Biochemist: The target is a thermonuclease family protein from Priestia megaterium: MPELIKDLENSLYHYKAYVFEVTDGDTFKVDWDLGRRTTADEIIRFSRINAIELKDDGGEAAKKFTAERVENKTVILKTELDKRGKTKYGGFDRFLAEVYYQTEEGWVNLNDELLEAGLAVIYKRK

The starting nanobody, numbered sequentially, is: DVQLVESGGGLVQPGGSLRLSCAASESNYFRGDTAWYRQGPGEQRELVAVIFSDGDTFYADSVKGRFTISRDNAKNMVYLLMSNLRPEDTAVYYCNRIGKGPWGQGTQVTVSS

Structural biologist: All structures and binding outcomes here are computed predictions, with nothing measured in an assay.

Biochemist: Binder D56, in CDR2, packs against target K64 and forms a salt bridge with it. Does D56N weaken binding?

Structural biologist: Yes, predicted binding is weaker, with no reliable pose. Asparagine keeps the size but loses the charge, so the salt bridge probably matters. The starting nanobody remains our reference.

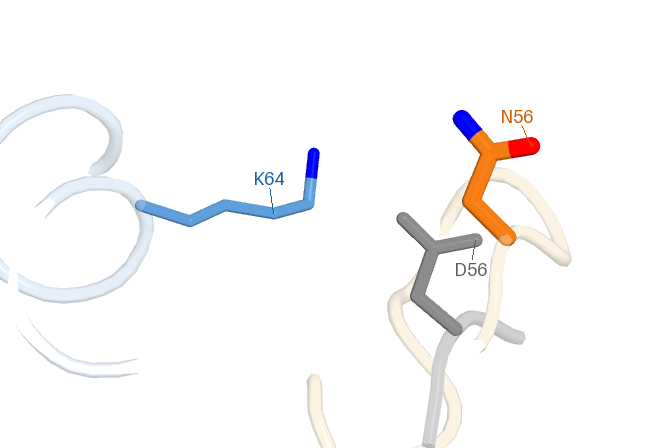
D56N beside target K64, with the old side chain gray, the new one orange and target residues blue. In every panel, a dashed line is a polar contact in that particular model; some don't hold up in repeat predictions, and the text doesn't count them.

Biochemist: Binder F52, also in CDR2, rests on A61, K64 and F65 of a target helix. After F52W, does it bind more or less avidly?

Structural biologist: More avidly, the prediction suggests. Tryptophan keeps those contacts and reaches target E68, perhaps because its larger ring covers more helix. Binder Y37 and D61 also gain hydrogen bonds to target A117 and D57, respectively. This becomes the reference.

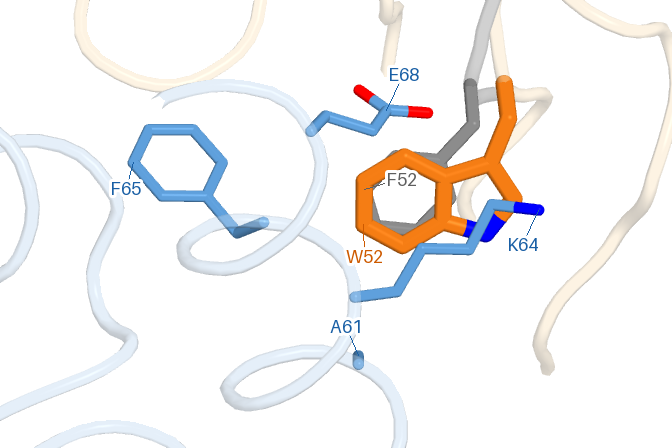
F52W with target A61, K64, F65 and E68.

Biochemist: In the binder's CDR3, K100 pairs with target E113. What's K100R likely to do to binding?

Structural biologist: It's expected to enhance it. Arginine bridges both E105 and E113 on the target, plausibly because its broad charged tip can span two carboxylates. Binder L47 also settles against target L119. We carry the swap forward.

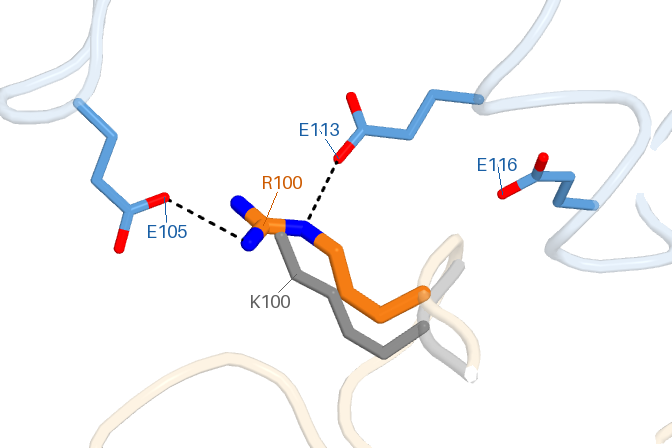
K100R with target E105, E113 and E116.

Biochemist: Binder G99 only grazes target E113, E116 and A117. What happens to binding in the G99L variant?

Structural biologist: Predicted binding drops steeply, and no pose is dependable. There may be no room for a side chain against that helix, or CDR3 may need glycine's flexibility.

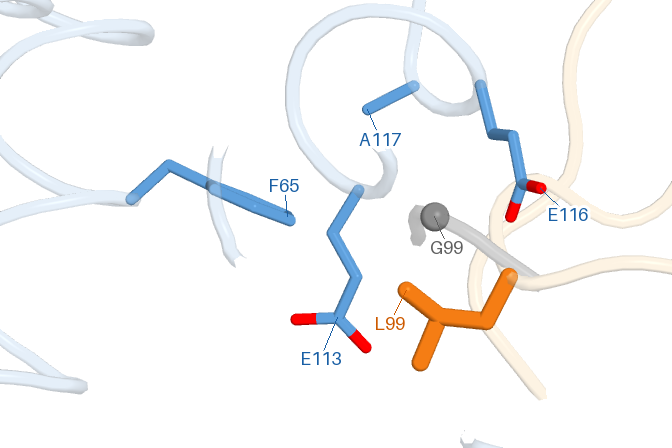
G99L with target F65, E113, E116 and A117.

Biochemist: Binder W52 covers target A61, K64, F65 and E68. Does W52D make a weaker binder?

Structural biologist: Yes, far weaker in the prediction, with no convincing placement. Aspartate probably strips the cover from a nonpolar patch while bringing negative charge near target E68.

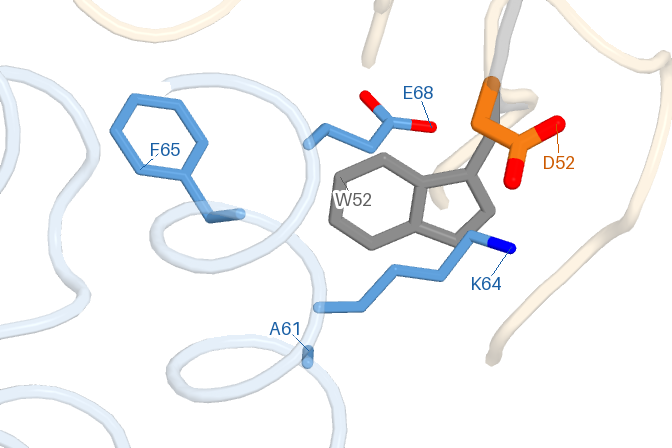
W52D with target A61, K64, F65 and E68.

Biochemist: After W52R, replacing that same ring on the helix, is binding more or less avid?

Structural biologist: Much less avid, by the prediction, and again without a settled pose. Both charges fare badly, which suggests this patch prefers a nonpolar face.

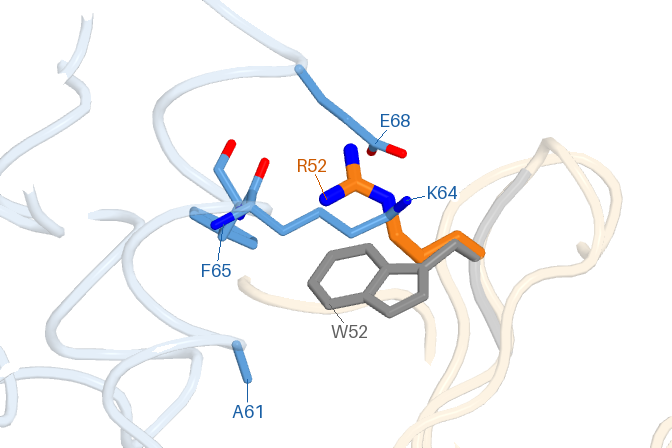
W52R with target A61, K64, F65 and E68.

Biochemist: What's W52Y+G99E likely to do, changing both that ring and the glycine skimming target E113, E116 and A117?

Structural biologist: It's predicted to diminish binding greatly, leaving no trustworthy pose. Glutamate could crowd and repel the target's acidic helix, but I can't separate that from tyrosine's effect.

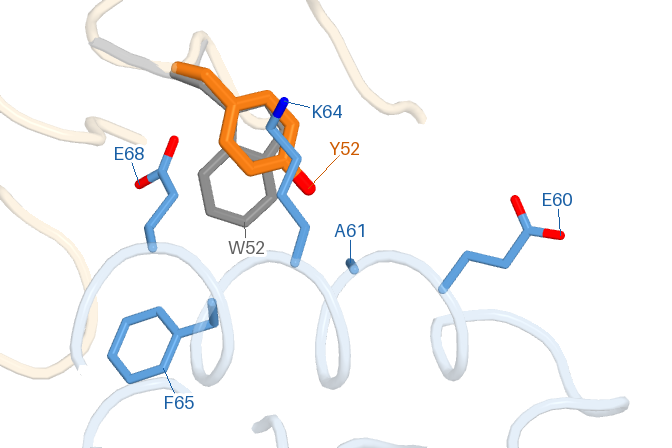
W52Y with target E60, A61, K64, F65 and E68.

Biochemist: Binder F58 lies on target G58 and A61, and binder I98 on target F65 and A117. What happens with F58Y+I98P?

Structural biologist: Predicted binding goes up, making this the reference. Both keep their packing, and tyrosine adds a hydrogen bond to D57 in a target loop. Binder S53 now hydrogen-bonds to target E68, which W52 stops touching, and binder R100 packs against target E113. The hydroxyl may help, or proline may stiffen CDR3; neither is isolated.

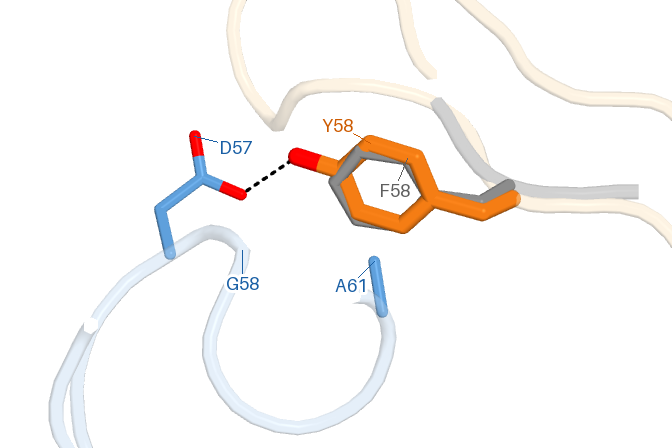
F58Y with target D57, G58 and A61.

Biochemist: Binder W52 now sits on target A61, K64 and F65. Does W52F weaken binding?

Structural biologist: No, predicted binding is about unchanged. Phenylalanine covers the same residues, so the smaller ring apparently suffices. Binder D56 and Y58 gain packing on target K64 and D57, respectively, while binder R100 loses its packing on target E113. The reference keeps tryptophan.

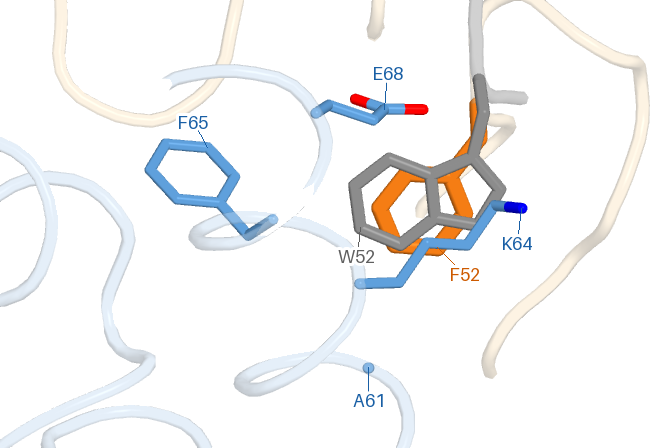
W52F with target A61, K64, F65 and E68.

Biochemist: Binder Y59 brushes target D57, and binder P98 lies against target F65 and A117. After Y59E+P98E, is binding more or less avid?

Structural biologist: Far less avid, the computation suggests, with no credible pose. One glutamate lands near an aspartate and the other on a nonpolar patch; either could be responsible.

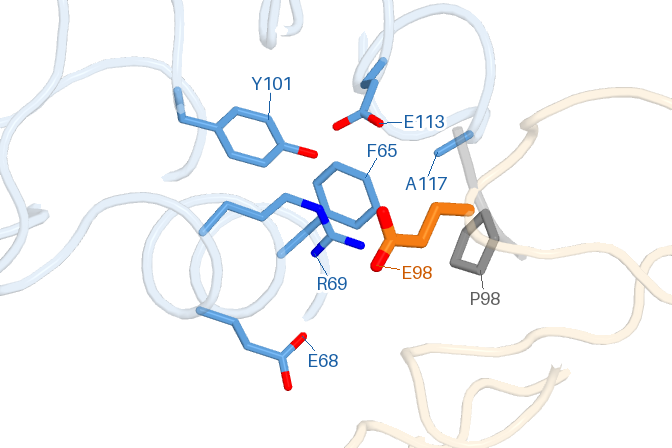
P98E with target F65, E68, R69, Y101, E113 and A117.

Biochemist: Binder W52 rests on target A61, K64 and F65, while binder R100 packs and pairs with target E113. What's W52I+R100K likely to do?

Structural biologist: Diminish binding sharply, according to the prediction, with the pose uncertain. Lysine undoes an earlier gain, and branched isoleucine may pack less well than a flat ring, but their shares are unknown.

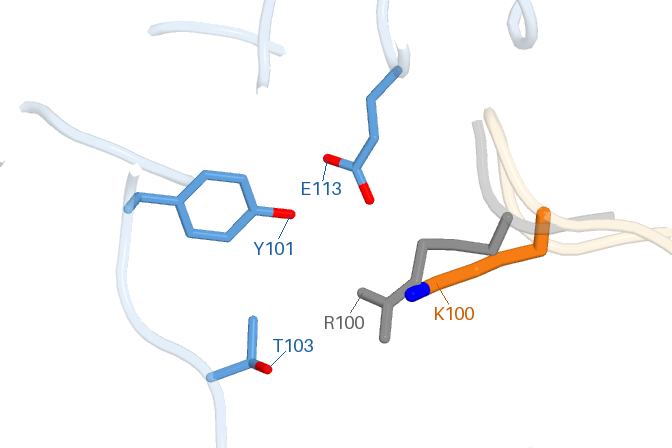
R100K with target Y101, T103 and E113.

Biochemist: What happens with W52Y+G99R, changing that ring and the glycine now grazing target F65, E113, E116 and A117?

Structural biologist: Predicted binding falls a long way, and no placement is reliable. Arginine should complement those glutamates, so space or flexibility may matter more than charge, though tyrosine again confounds the comparison.

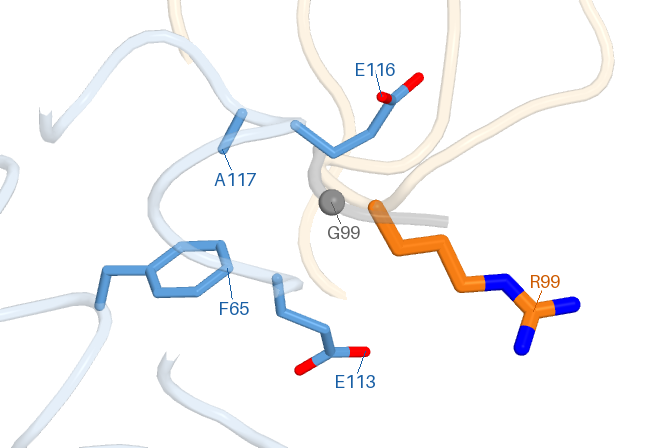
G99R with target F65, E113, E116 and A117.

Biochemist: Binder Y58 hydrogen-bonds to target D57 and covers target G58 and A61, while binder Y59 and G99 make only glancing contacts. Does Y58I+Y59N+G99D weaken binding?

Structural biologist: Yes, it's modelled as much weaker, without a clear pose. Losing the ring at 58 or the glycine at 99 could each explain that; asparagine's part is unknown.

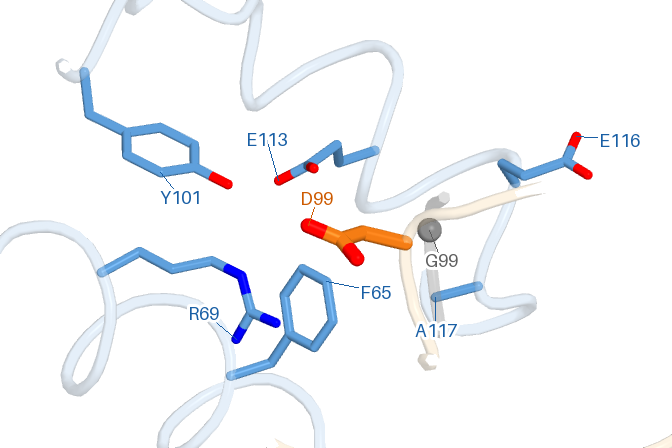
G99D with target F65, R69, Y101, E113, E116 and A117.

Biochemist: Binder S53 hydrogen-bonds to target E68 through backbone and side chain. Binder G99 skims the target, and G101 has no steady contact. After S53T+G99R+G101E, is binding more or less avid?

Structural biologist: Much less avid in the prediction, with no dependable pose. Replacing G99 is again a suspect, though the other swaps could contribute.

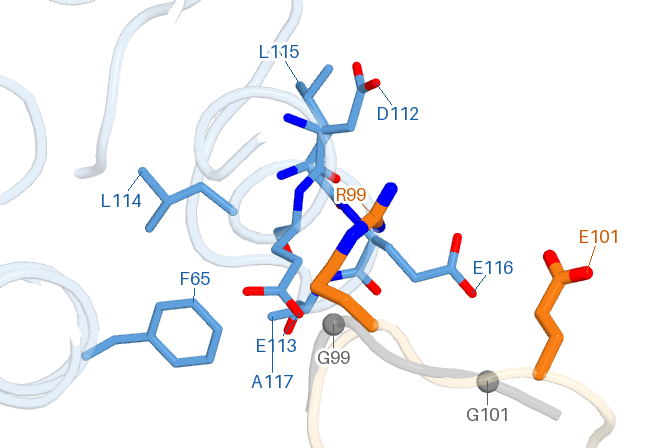
G99R+G101E with target F65, D112, E113, L114, L115, E116 and A117.

Biochemist: What's S53Y alone likely to do, given that serine's hydrogen bonds to target E68?

Structural biologist: It's expected to diminish binding greatly, and the pose is unresolved. Tyrosine keeps a hydroxyl but probably holds it too far out, on a ring too bulky for this spot.

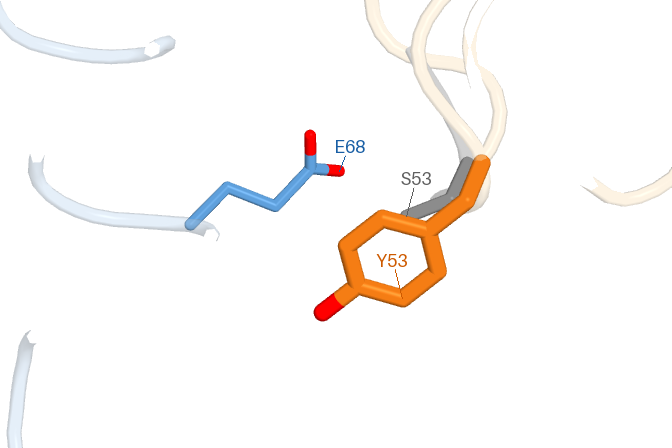
S53Y with target E68.

Biochemist: And what happens with Y58I alone, replacing the tyrosine on target D57, G58 and A61?

Structural biologist: Predicted binding plunges, with no convincing pose. Phenylalanine serves here without a hydroxyl, so the flat ring over those small target residues is probably the greater loss.

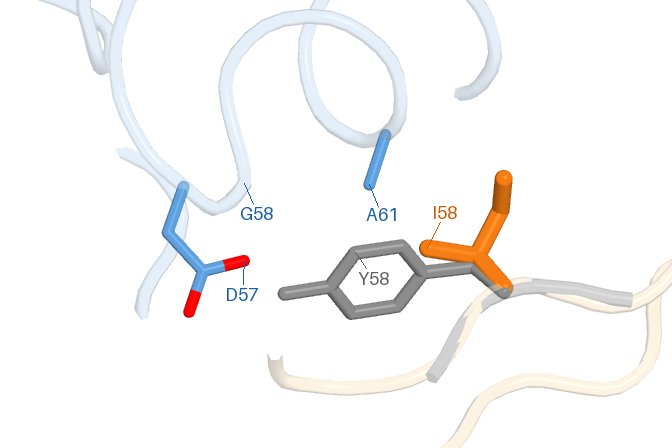
Y58I with target D57, G58 and A61.

Biochemist: Binder W52 covers target A61, K64 and F65, binder D56 pairs with target K64, and binder Y59 brushes target D57. Does W52F+D56E+Y59H weaken binding?

Structural biologist: No, it's predicted to be stronger, and becomes the reference. Phenylalanine also reaches target E68, glutamate keeps the salt bridge and packs along target K64, and histidine still only brushes target D57. W52F alone is about neutral, so glutamate's extra reach is a plausible contributor, though it isn't isolated.

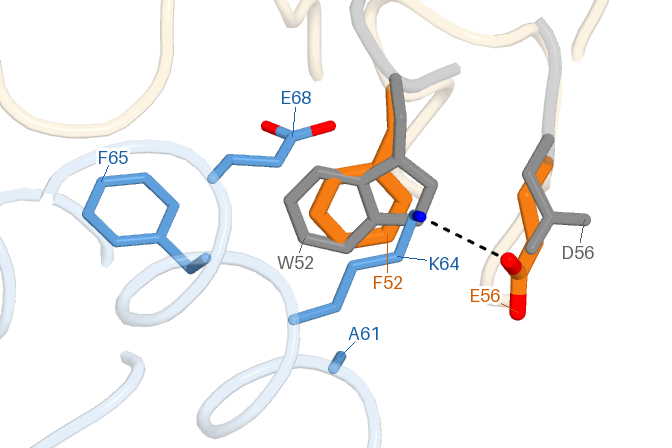
W52F+D56E with target A61, K64, F65 and E68.

Biochemist: Binder F52 lies on target A61, K64, F65 and E68, and binder R100 bridges target E105 and E113. After F52Y+R100H, is binding more or less avid?

Structural biologist: Far less avid, the prediction says, and the nanobody docks differently. Tyrosine hydrogen-bonds to the backbone of target K124 and packs on target K126; histidine packs on target E53 and hydrogen-bonds to target D56. Mostly neutral histidine probably can't sustain arginine's salt bridges, though tyrosine may also matter.

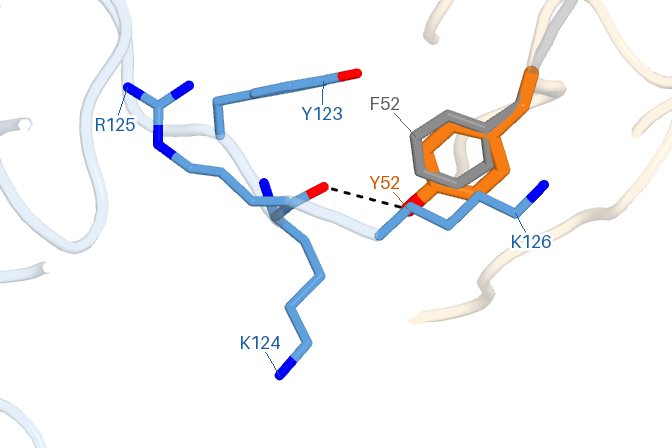
F52Y with target Y123, K124, R125 and K126.

Biochemist: What's F52L+S53G likely to do, changing that phenylalanine on the helix and the serine bonded to target E68?

Structural biologist: Predicted binding diminishes greatly, with no reliable pose. The aromatic face and the serine hydroxyl go together, so either loss could account for it.

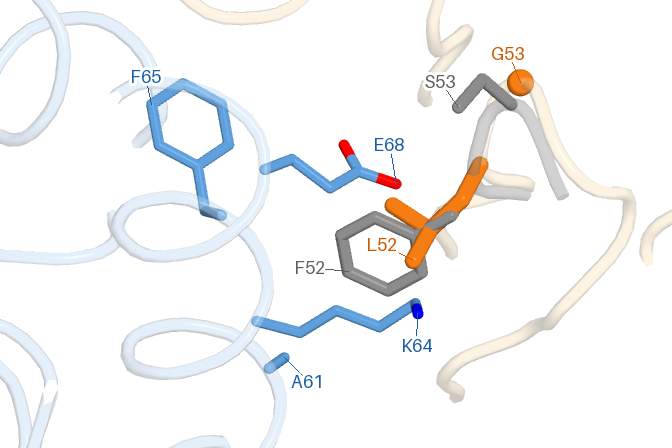
F52L+S53G with target A61, K64, F65 and E68.

Biochemist: Which design is best overall?

Structural biologist: The one carrying D56E+F58Y+Y59H+I98P+K100R, with position 52 back at phenylalanine. It has a confidently modelled interface and far better predicted binding than the start: DVQLVESGGGLVQPGGSLRLSCAASESNYFRGDTAWYRQGPGEQRELVAVIFSDGETYHADSVKGRFTISRDNAKNMVYLLMSNLRPEDTAVYYCNRPGRGPWGQGTQVTVSS

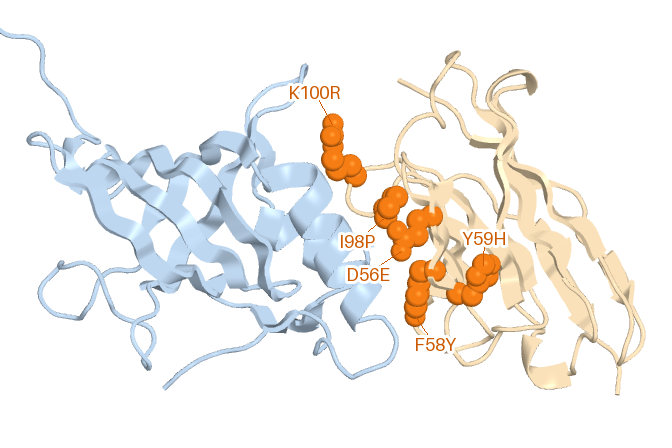
The final complex, target pale blue and binder pale orange, with side chains that differ from the start as orange spheres.

Biochemist: So what does this target want from a binder?

Structural biologist: The predictions favor aromatic rings from CDR2: phenylalanine or tryptophan at 52 over target A61, K64 and F65, and tyrosine or phenylalanine at 58 over target G58 and A61. They favor an acid at binder 56 for target K64, and a small serine at 53 for target E68.

In CDR3, they favor nonpolar proline or isoleucine at 98 against target F65 and A117, glycine at 99, and arginine at 100 for target E105 and E113. Binder D33 and D54 add salt bridges to target R69 and K64, and framework Y37, L47 and D61 add contacts, though no swap tests these.

On these predictions, avoid charge at binder 52, bulk at 53, neutralizing 56 and losing the ring at 58. Every design replacing G99 also fares badly, though only leucine is tried alone.